Mutating an antibody Fv against an MmcQ/YjbR family DNA-binding protein

The target was an MmcQ/YjbR family DNA-binding protein (residues written without a prefix): MADDVDAIFQRLKRLTAEAGLPDVEESTSYGNPALKVGGKSFVAVKNAETIVISISLDDKEHLLEMAPDVYFQTDHYVGWPHLPVRAAVIGDEELRLRLIGAWLFRAPKKLAAGFKDQARS

The starting Fv (heavy chain H: and light chain L:, each numbered sequentially) was: VH: QVQLVESGGGVVQPGRSLRLSCAASGFTFSRNDMHWVRQAPGKGLEWVAVISGRLKHTYSVDSVKGRFTISRDNSKNTLFLQMNSLRAEDTAVYYCAKQAPGGYSPAEFDVWGQGTTVTVSS VL: QSVLTQPPSVSAAPGQKVTISCSGSSSNIGDNDVSWYQQLPGTAPKLLIYDDDERASGIPDRFSGSKSGTSTTLGITGLQTGDEADYYCGTTDSSTYNVVFGGGTKLTVL

Computed backbone of the complex, before any changes:
């Protein structure tokens, strides 16, 4: 349902704000709600059930192996640094960590370094 | 040094099969997604298929689905392309390509083999 | 019938500069990172540019990449006769999930 997509997107916006992620822009990707940093999408709501996050290929394969209840692979994302996530299964604390990681993965290096320094202090 | 070496090309009739191999060295093969890319004579590059490193998930272009199978043997650092039901339009040089680690896109091939030629003619 | 459109050829004299364009759509260049490849005659392609504008290891700074909207450009300055090659842009298409390439541009150094 469109309401479910919007509810998931509001959840993403809330969690990114709570994490203090700077320079997050609301946008769309193929008509789906997305969040961007530096003009690059780091998370999107693909449909009423699925969030897609940006992630390194190593971390992606780790999560697929260790937590298949939460994370899954579709054939067309093989090779992509994109990981489908079951929105109804992932809890807010874990999703917040994934959003921070996705933002760090896509953010300009200077911006990411500034965020890491601030978080350590 | 990172190196990829293809083999197994040849001349075959339509409807026949060939198996291509790609020997990899100089990097941790099992942690790298691998691709096949082909180039018909006098034409440009066409992506064929990808296989992920450890979990060996695969995806391929529609024109080869059901006919070509990408696979890998991580214990032998070898990538394969099994090509069944070959057609004249499959005639090309076939390259294996390594996807760059840490990139933002599967279209970042930092190492290519020399290619092996497949000719499908009657 | 390439998904990405490149001019079939470009030429310039040694020491000059040239640009090679590559046009796509919102589902490929507009949404995804672009790579550029050099293919010298009789050889395999070689990565020049990745992530829209980053040079690959060992590539001199006279090669550059840029992107605006759904178009990308490879720039080459200080042309040398050894730069005669075919050049390909590449990216991914989010509507088909394929890796896609331009049709290639032949650079002649006159």
């Amino acid at each position: 349902m469109a309401d479910d997509v919007d509810a998931i997107f509001q959840r993403l916006k809330r969690l990114t704000a709570e994490a203090g992620l700077p320079d997050v822009e609301e946008s769309t990707s193929y008509g789906n709600p997305a969040l961007k940093v530096g003009g690059k999408s780091f998370v999107a709501v693909k449909n009423a059930e699925t969030i897609v996050i940006s992630i390194s290929l190593d971390d992606k394969e780790h999560l697929l192996e260790m937590a298949p209840d939460v994370y899954f692979q579709t054939d067309h994302y093989v090779g992509w640094p994109h990981l489908p996530v079951r929105a109804a299964v992932i809890g807010d604390e874990e999703l917040r960590l994934r959003l921070i990681g996705a933002w760090l993965f896509r953010a300009p290096k200077k911006l990411a370094a500034g965020f890491k320094d601030q978080a350590r202090s | 040094q990172v190196q990829l070496v293809e083999s197994g090309g040849g001349v075959v009739q339509p409807g026949r099969s060939l198996r291509l191999s790609c020997a990899a060295s100089g990097f941790t093969f099992s942690r790298n997604d691998m691709h096949w890319v082909r180039q018909a004579p006098g034409k440009g590059l066409e992506w064929v298929a990808v296989i992920s490193g450890r979990l060996k998930h695969t995806y391929s272009v529609d024109s080869v689905k059901g006919r070509f199978t990408i696979s890998r043997d991580n214990s032998k650092n070898t990538l394969f392309l099994q090509m069944n039901s070959l057609r004249a339009e499959d005639t090309a040089v076939y390259y294996c390509a390594k996807q760059a680690p840490g990139g933002y896109s599967p279209a970042e091939f930092d190492v290519w083999g020399q290619g092996t030629t497949v000719t499908v003619s009657s | 019938q390439s998904v990405l459109t490149q001019p079939p050829s470009v030429s310039a004299a040694p020491g000059q500069k040239v640009t090679i364009s590559c046009s796509g759509s919102s589902s490929n260049i507009g949404d995804n990172d672009v790579s550029w490849y050099q293919q010298l005659p009789g050889t395999a392609p070689k990565l020049l540019i990745y992530d829209d504008d980053e040079r690959a290891s060992g590539i001199p700074d006279r090669f550059s990449g840029s992107k605006s909207g759904t178009s990308t450009t490879l720039g080459i300055t200080g042309l040398q006769t050894g730069d005669e090659a075919d050049y390909y842009c590449g990216t991914t298409d989010s509507s088909t999930y394929n890796v896609v390439f331009g049709g290639g541009t032949k650079l002649t150094v006159l």

All structures and effects described here were predicted by computation, and none was measured in an experiment.

1. The first variant was H:Y104R/L:V99R. In CDR-H3, H:Y104 had rested against F105 and hydrogen-bonded to its backbone, while L:V99 in CDR-L3 had made no lasting contact. Predicted binding was improved over the start, and this variant became the incumbent. H:R104 stayed against F105 and made a backbone hydrogen bond with R106, and L:R99 bonded to the backbone of V78. The longer reach of L:R99 may have helped offset placing H:R104 near the positive K40, although neither mutation was tested alone.

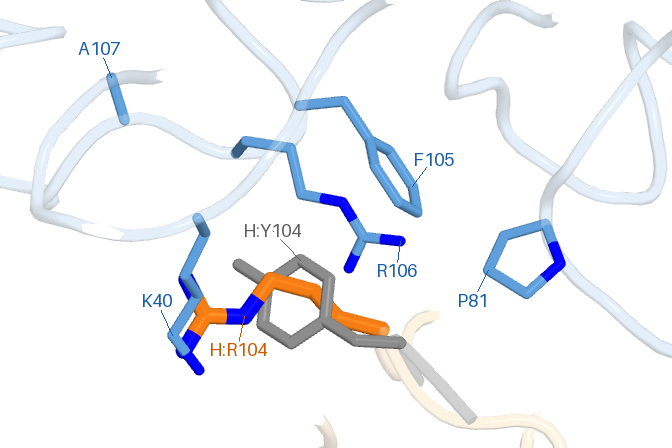
H:Y104R is shown near K40, F105 and R106, with the old side chain gray, the new one orange and target residues blue. Dashes in these pictures mark polar contacts in a single prediction; only those that persist from model to model count as bonds in the text.

2. L:S94F/L:S95D changed adjacent CDR-L3 serines. L:S94 had touched and hydrogen-bonded to Y30, whereas L:S95 had no regular partner. The pair improved predicted binding and was carried forward. L:F94 lay against Y30 without the hydrogen bond, and L:D95 remained unengaged. Contact between two aromatic rings plausibly repaid the lost bond, but the added charge could also have contributed.

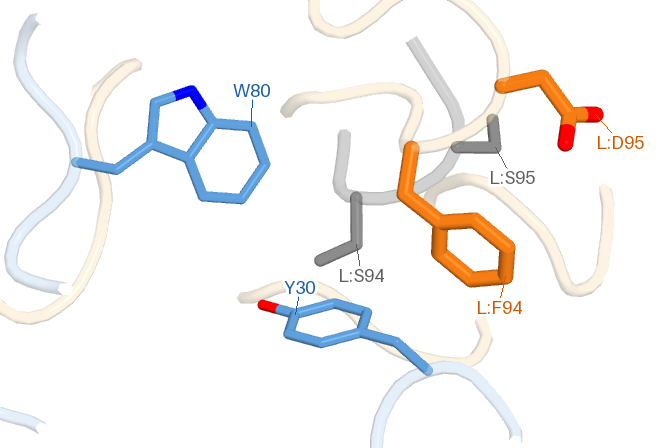
L:S94F/L:S95D is shown with Y30 and W80.

3. H:R54S/H:L55W altered CDR-H2, where both original residues had pressed against E61 and made backbone hydrogen bonds with it, and H:L55 had also touched E65. Predicted binding was reduced, so the incumbent stayed. H:S54 only grazed E61, H:W55 found no stable contact, and nearby H:S52 lost its bond to E61. The substitutions probably disturbed the loop's fit around this glutamate.

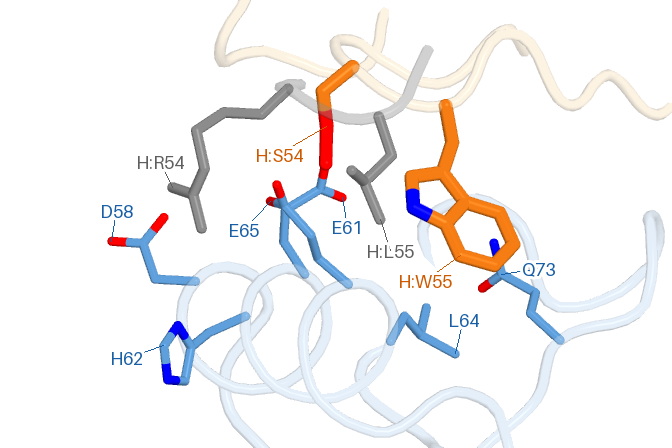
H:R54S/H:L55W is shown with E61, L64 and E65.

4. In H:R31K/H:R54H, the replaced arginines were H:R31 of CDR-H1, which had formed a salt bridge with D58, and H:R54, which had lain against E61. The variant was discarded because predicted binding was reduced. H:K31 no longer held D58, while H:H54 kept the backbone bond with E61 and hydrogen-bonded to E65. Histidine is mostly neutral and may have suited this acidic helix less well than arginine.

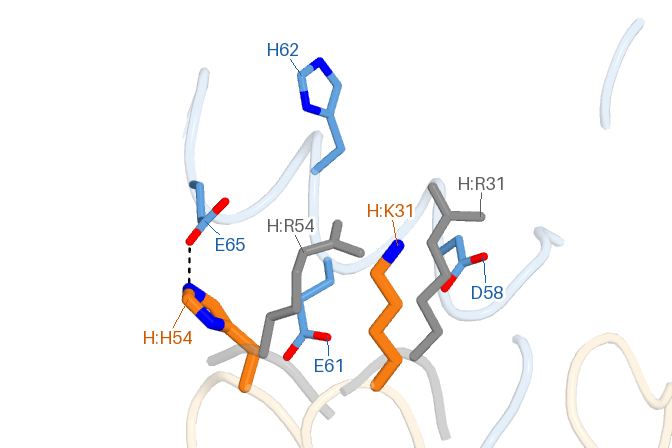
H:R31K/H:R54H is shown with D58, E61 and E65.

5. H:P106L/L:Y97I replaced two neighbours of W80, one in CDR-H3 and one in CDR-L3. The tyrosine had also touched H76. Predicted binding was greatly reduced, and neither mutation was kept. The complex could not be modelled reliably, so no new contacts could explain the result. Losing a rigid proline and a broad aromatic ring together may have spoiled the fit around W80.

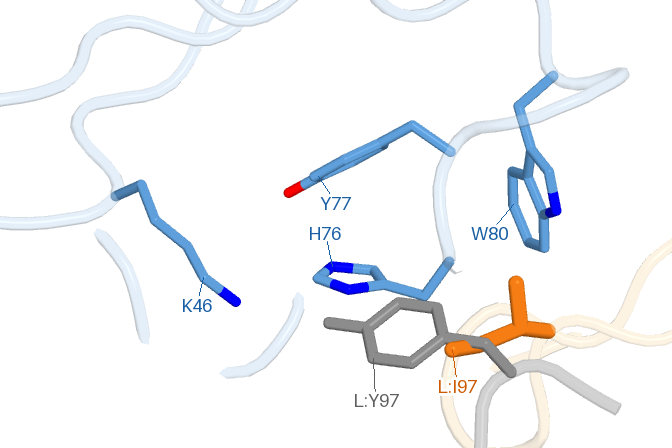
L:Y97I is shown with H76, Y77 and W80.

6. Next came H:R104Q/L:Y97P. In the incumbent, H:R104 had leaned on R106, close to its charge and that of K40, and L:Y97 had covered H76 and W80. This pair reduced predicted binding and was dropped. H:Q104 hydrogen-bonded to R106 and the F105 backbone, and L:P97 still touched both rings. However, H:D33 lost its bond to the G79 backbone and H:Y59 left H76. Such losses, along with that of the tyrosine ring, may have outweighed the relief of charge repulsion.

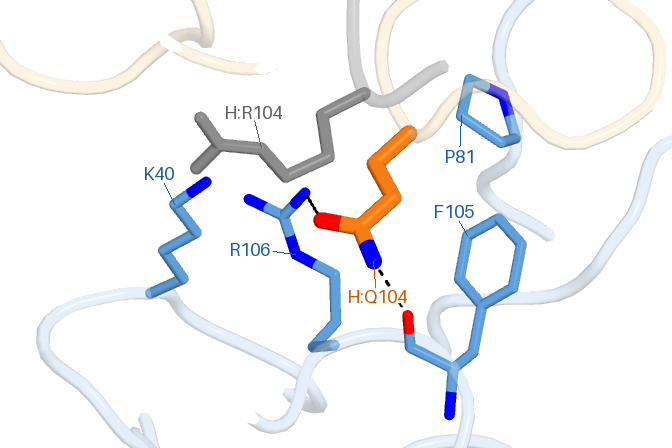
H:R104Q is shown with K40, F105 and R106.

7. H:R31K/L:F94V changed the arginine paired with D58 and the phenylalanine lying on Y30. Predicted binding was essentially unchanged, and the incumbent was retained. H:K31 scarcely reached D58, while L:V94 touched both Y30 and W80. Either the effects cancelled, or neither that salt bridge nor an aromatic ring at L:94 was essential.

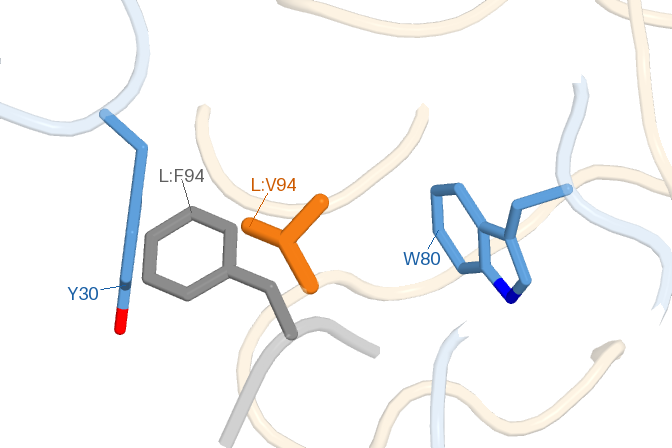
L:F94V is shown with Y30 and W80.

8. H:R54Y/L:D33P replaced the arginine beside E61 and a CDR-L1 aspartate that had only brushed K40 in the incumbent. With predicted binding reduced, the variant was set aside. H:Y54 kept its hold on E61 and added bonds to the backbones of E61 and H62, while L:P33 had no persistent partner. Extra hydrogen bonds apparently did not make up for removing two charges that complemented the target, and proline may also have strained its loop.

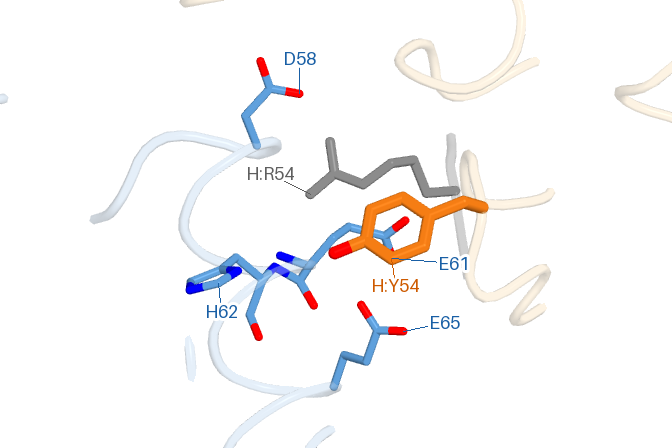
H:R54Y is shown with D58, E61, H62 and E65.

9. H:L55H/H:R104K exchanged the leucine against E61 and E65 and the arginine against R106. Predicted binding was reduced, leaving the incumbent in place. H:K104 contacted F105 and R106 much as arginine first had. H:H55 hydrogen-bonded to E61, but H:S52 and H:R54 both lost their bonds to it. Disruption around E61 was the likelier cost, and new light-chain salt bridges to K36 and K109 seemingly did not cover it.

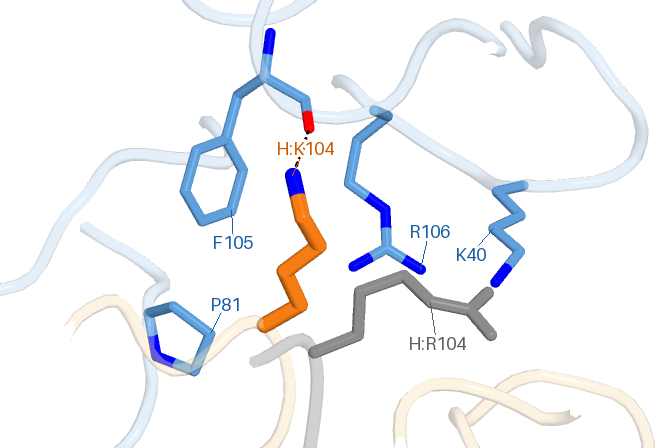
H:R104K is shown with K40, F105 and R106.

10. H:Q99L/L:R99W put hydrophobic side chains in place of two that had hydrogen-bonded to the target backbone, H:Q99 of CDR-H3 at G79 and L:R99 at V78. Predicted binding was improved, making this the incumbent. H:L99 lightly touched L57 and G79, L:W99 settled on G79 and W80, and H:R104 gained a bond to the A107 backbone. Burial of nonpolar surface may have compensated for the lost hydrogen bonds.

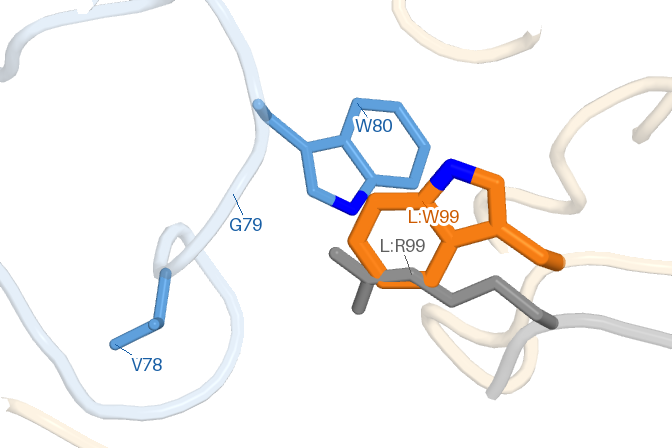
L:R99W is shown with V78, G79 and W80.

11. H:R54V/L:F94W followed. By then H:R54 had a salt bridge with D58 as well as its E61 contacts, and L:F94 still lay on Y30. The combination reduced predicted binding and was not adopted. H:V54 retained only the backbone bond with E61, and L:W94 reached no partner beyond Y30. The loss of arginine's charge and reach was a likely cause, consistent with the other replacements at H:54, though each came with a second mutation.

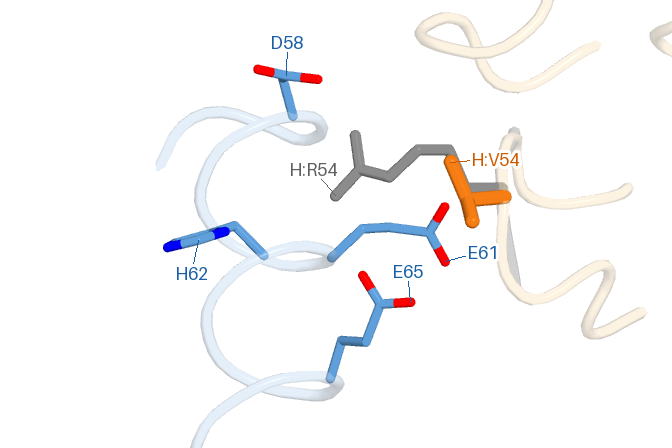
H:R54V is shown with D58, E61 and E65.

12. H:V50T/H:L55D made two CDR-H2 residues polar. H:V50 had sat against V78, and H:L55 against E61, L64 and E65. Predicted binding was sharply reduced, and the incumbent stood. No dependable bound arrangement emerged, so the cause remained uncertain, but an aspartate placed beside two glutamates would be expected to repel them.

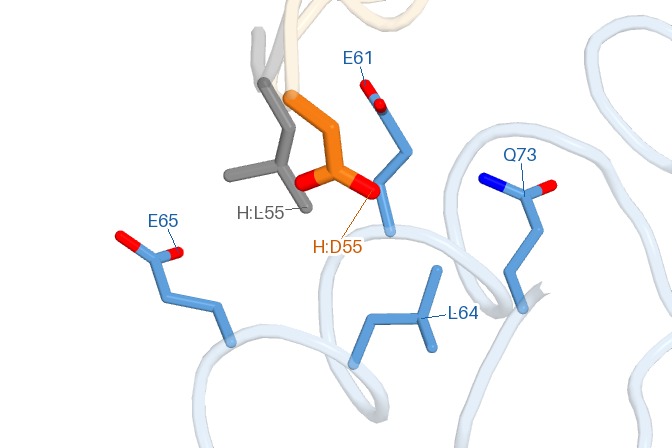
H:L55D is overlaid on the incumbent's pose beside E61, L64 and E65.

13. H:G53R/L:W99R added a side chain to a CDR-H2 glycine that had made a backbone bond with E61, and restored arginine where tryptophan had covered G79 and W80. Predicted binding was improved, and both mutations were kept. H:R53 lay along L57 and formed a salt bridge with D58, L:R99 regained the V78 backbone, and H:P106 returned to W80. Another positive charge facing the acidic helix probably helped, although its effect could not be separated from the reversion.

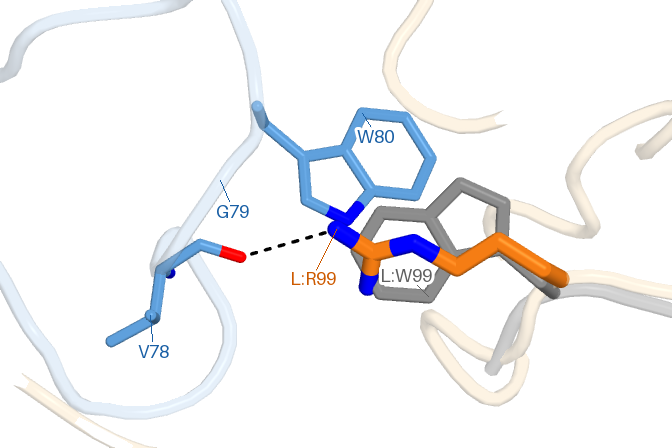
L:W99R is shown with V78, G79 and W80.

14. H:D33F/H:T58V changed two lightly engaged residues. H:D33 in CDR-H1 had skimmed L57 and G79, and H:T58 in CDR-H2 had just reached V78. Predicted binding was greatly reduced, and the variant was rejected. H:F33 pressed against L57, E61 and G79, while H:V58 stayed peripheral. H:R53 left L57 and engaged E61, H:R31 lost D58, and H:R54 lost its backbone bond with E61. The bulky ring may have made its contacts at the expense of its neighbours.

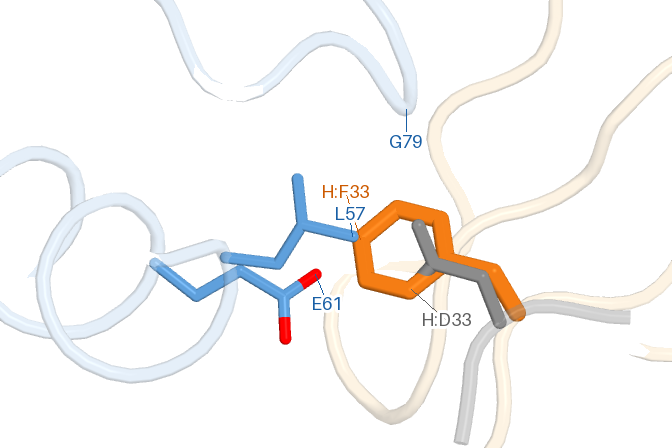
H:D33F is shown with L57, E61 and G79.

The best design was variant 13, which carried H:G53R/H:Q99L/H:Y104R/L:S94F/L:S95D/L:V99R. Its predicted binding was greatly improved over the start, and its interface was modelled with moderate confidence. Its sequence was: VH: QVQLVESGGGVVQPGRSLRLSCAASGFTFSRNDMHWVRQAPGKGLEWVAVISRRLKHTYSVDSVKGRFTISRDNSKNTLFLQMNSLRAEDTAVYYCAKLAPGGRSPAEFDVWGQGTTVTVSS VL: QSVLTQPPSVSAAPGQKVTISCSGSSSNIGDNDVSWYQQLPGTAPKLLIYDDDERASGIPDRFSGSKSGTSTTLGITGLQTGDEADYYCGTTDFDTYNRVFGGGTKLTVL

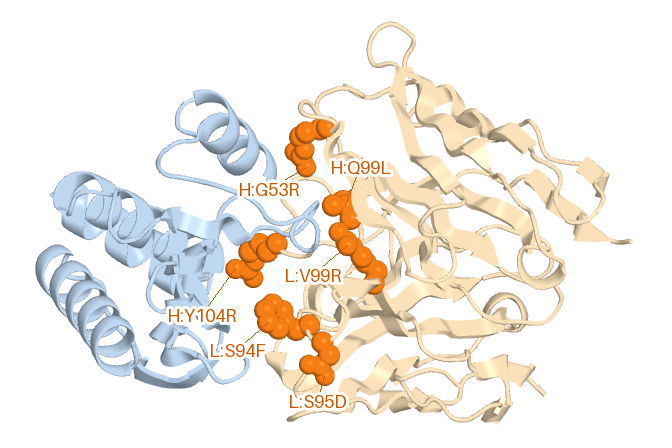
The whole final complex is shown with the target pale blue, the binder pale orange and the side chains that differ from the start as orange spheres.

The predictions favored a binder that matched the target's charges patch by patch. The acidic helix bearing D58, E61 and E65 was best met by arginines at H:31, H:53 and H:54, with H:S52 bonding to E61 and leucine at H:55. The basic K36, K40 and R106 paired with aspartates at L:31, L:33, L:51 and L:52. Arginines at H:104 and L:99 supplied hydrogen bonds to the target backbone, the former despite nearby positive charges.

On the target's loops, the models favored hydrophobic or aromatic partners: L:F94 against Y30, H:V50, H:H57 and H:Y59 around V78, and H:P106 and L:Y97 around W80. They argued against an acidic, polar or bulky residue at H:55, loss of arginine at H:54, a large ring at H:33, and replacing H:P106 and L:Y97 together. Because all mutations came in pairs, these preferences at individual positions remained inferences.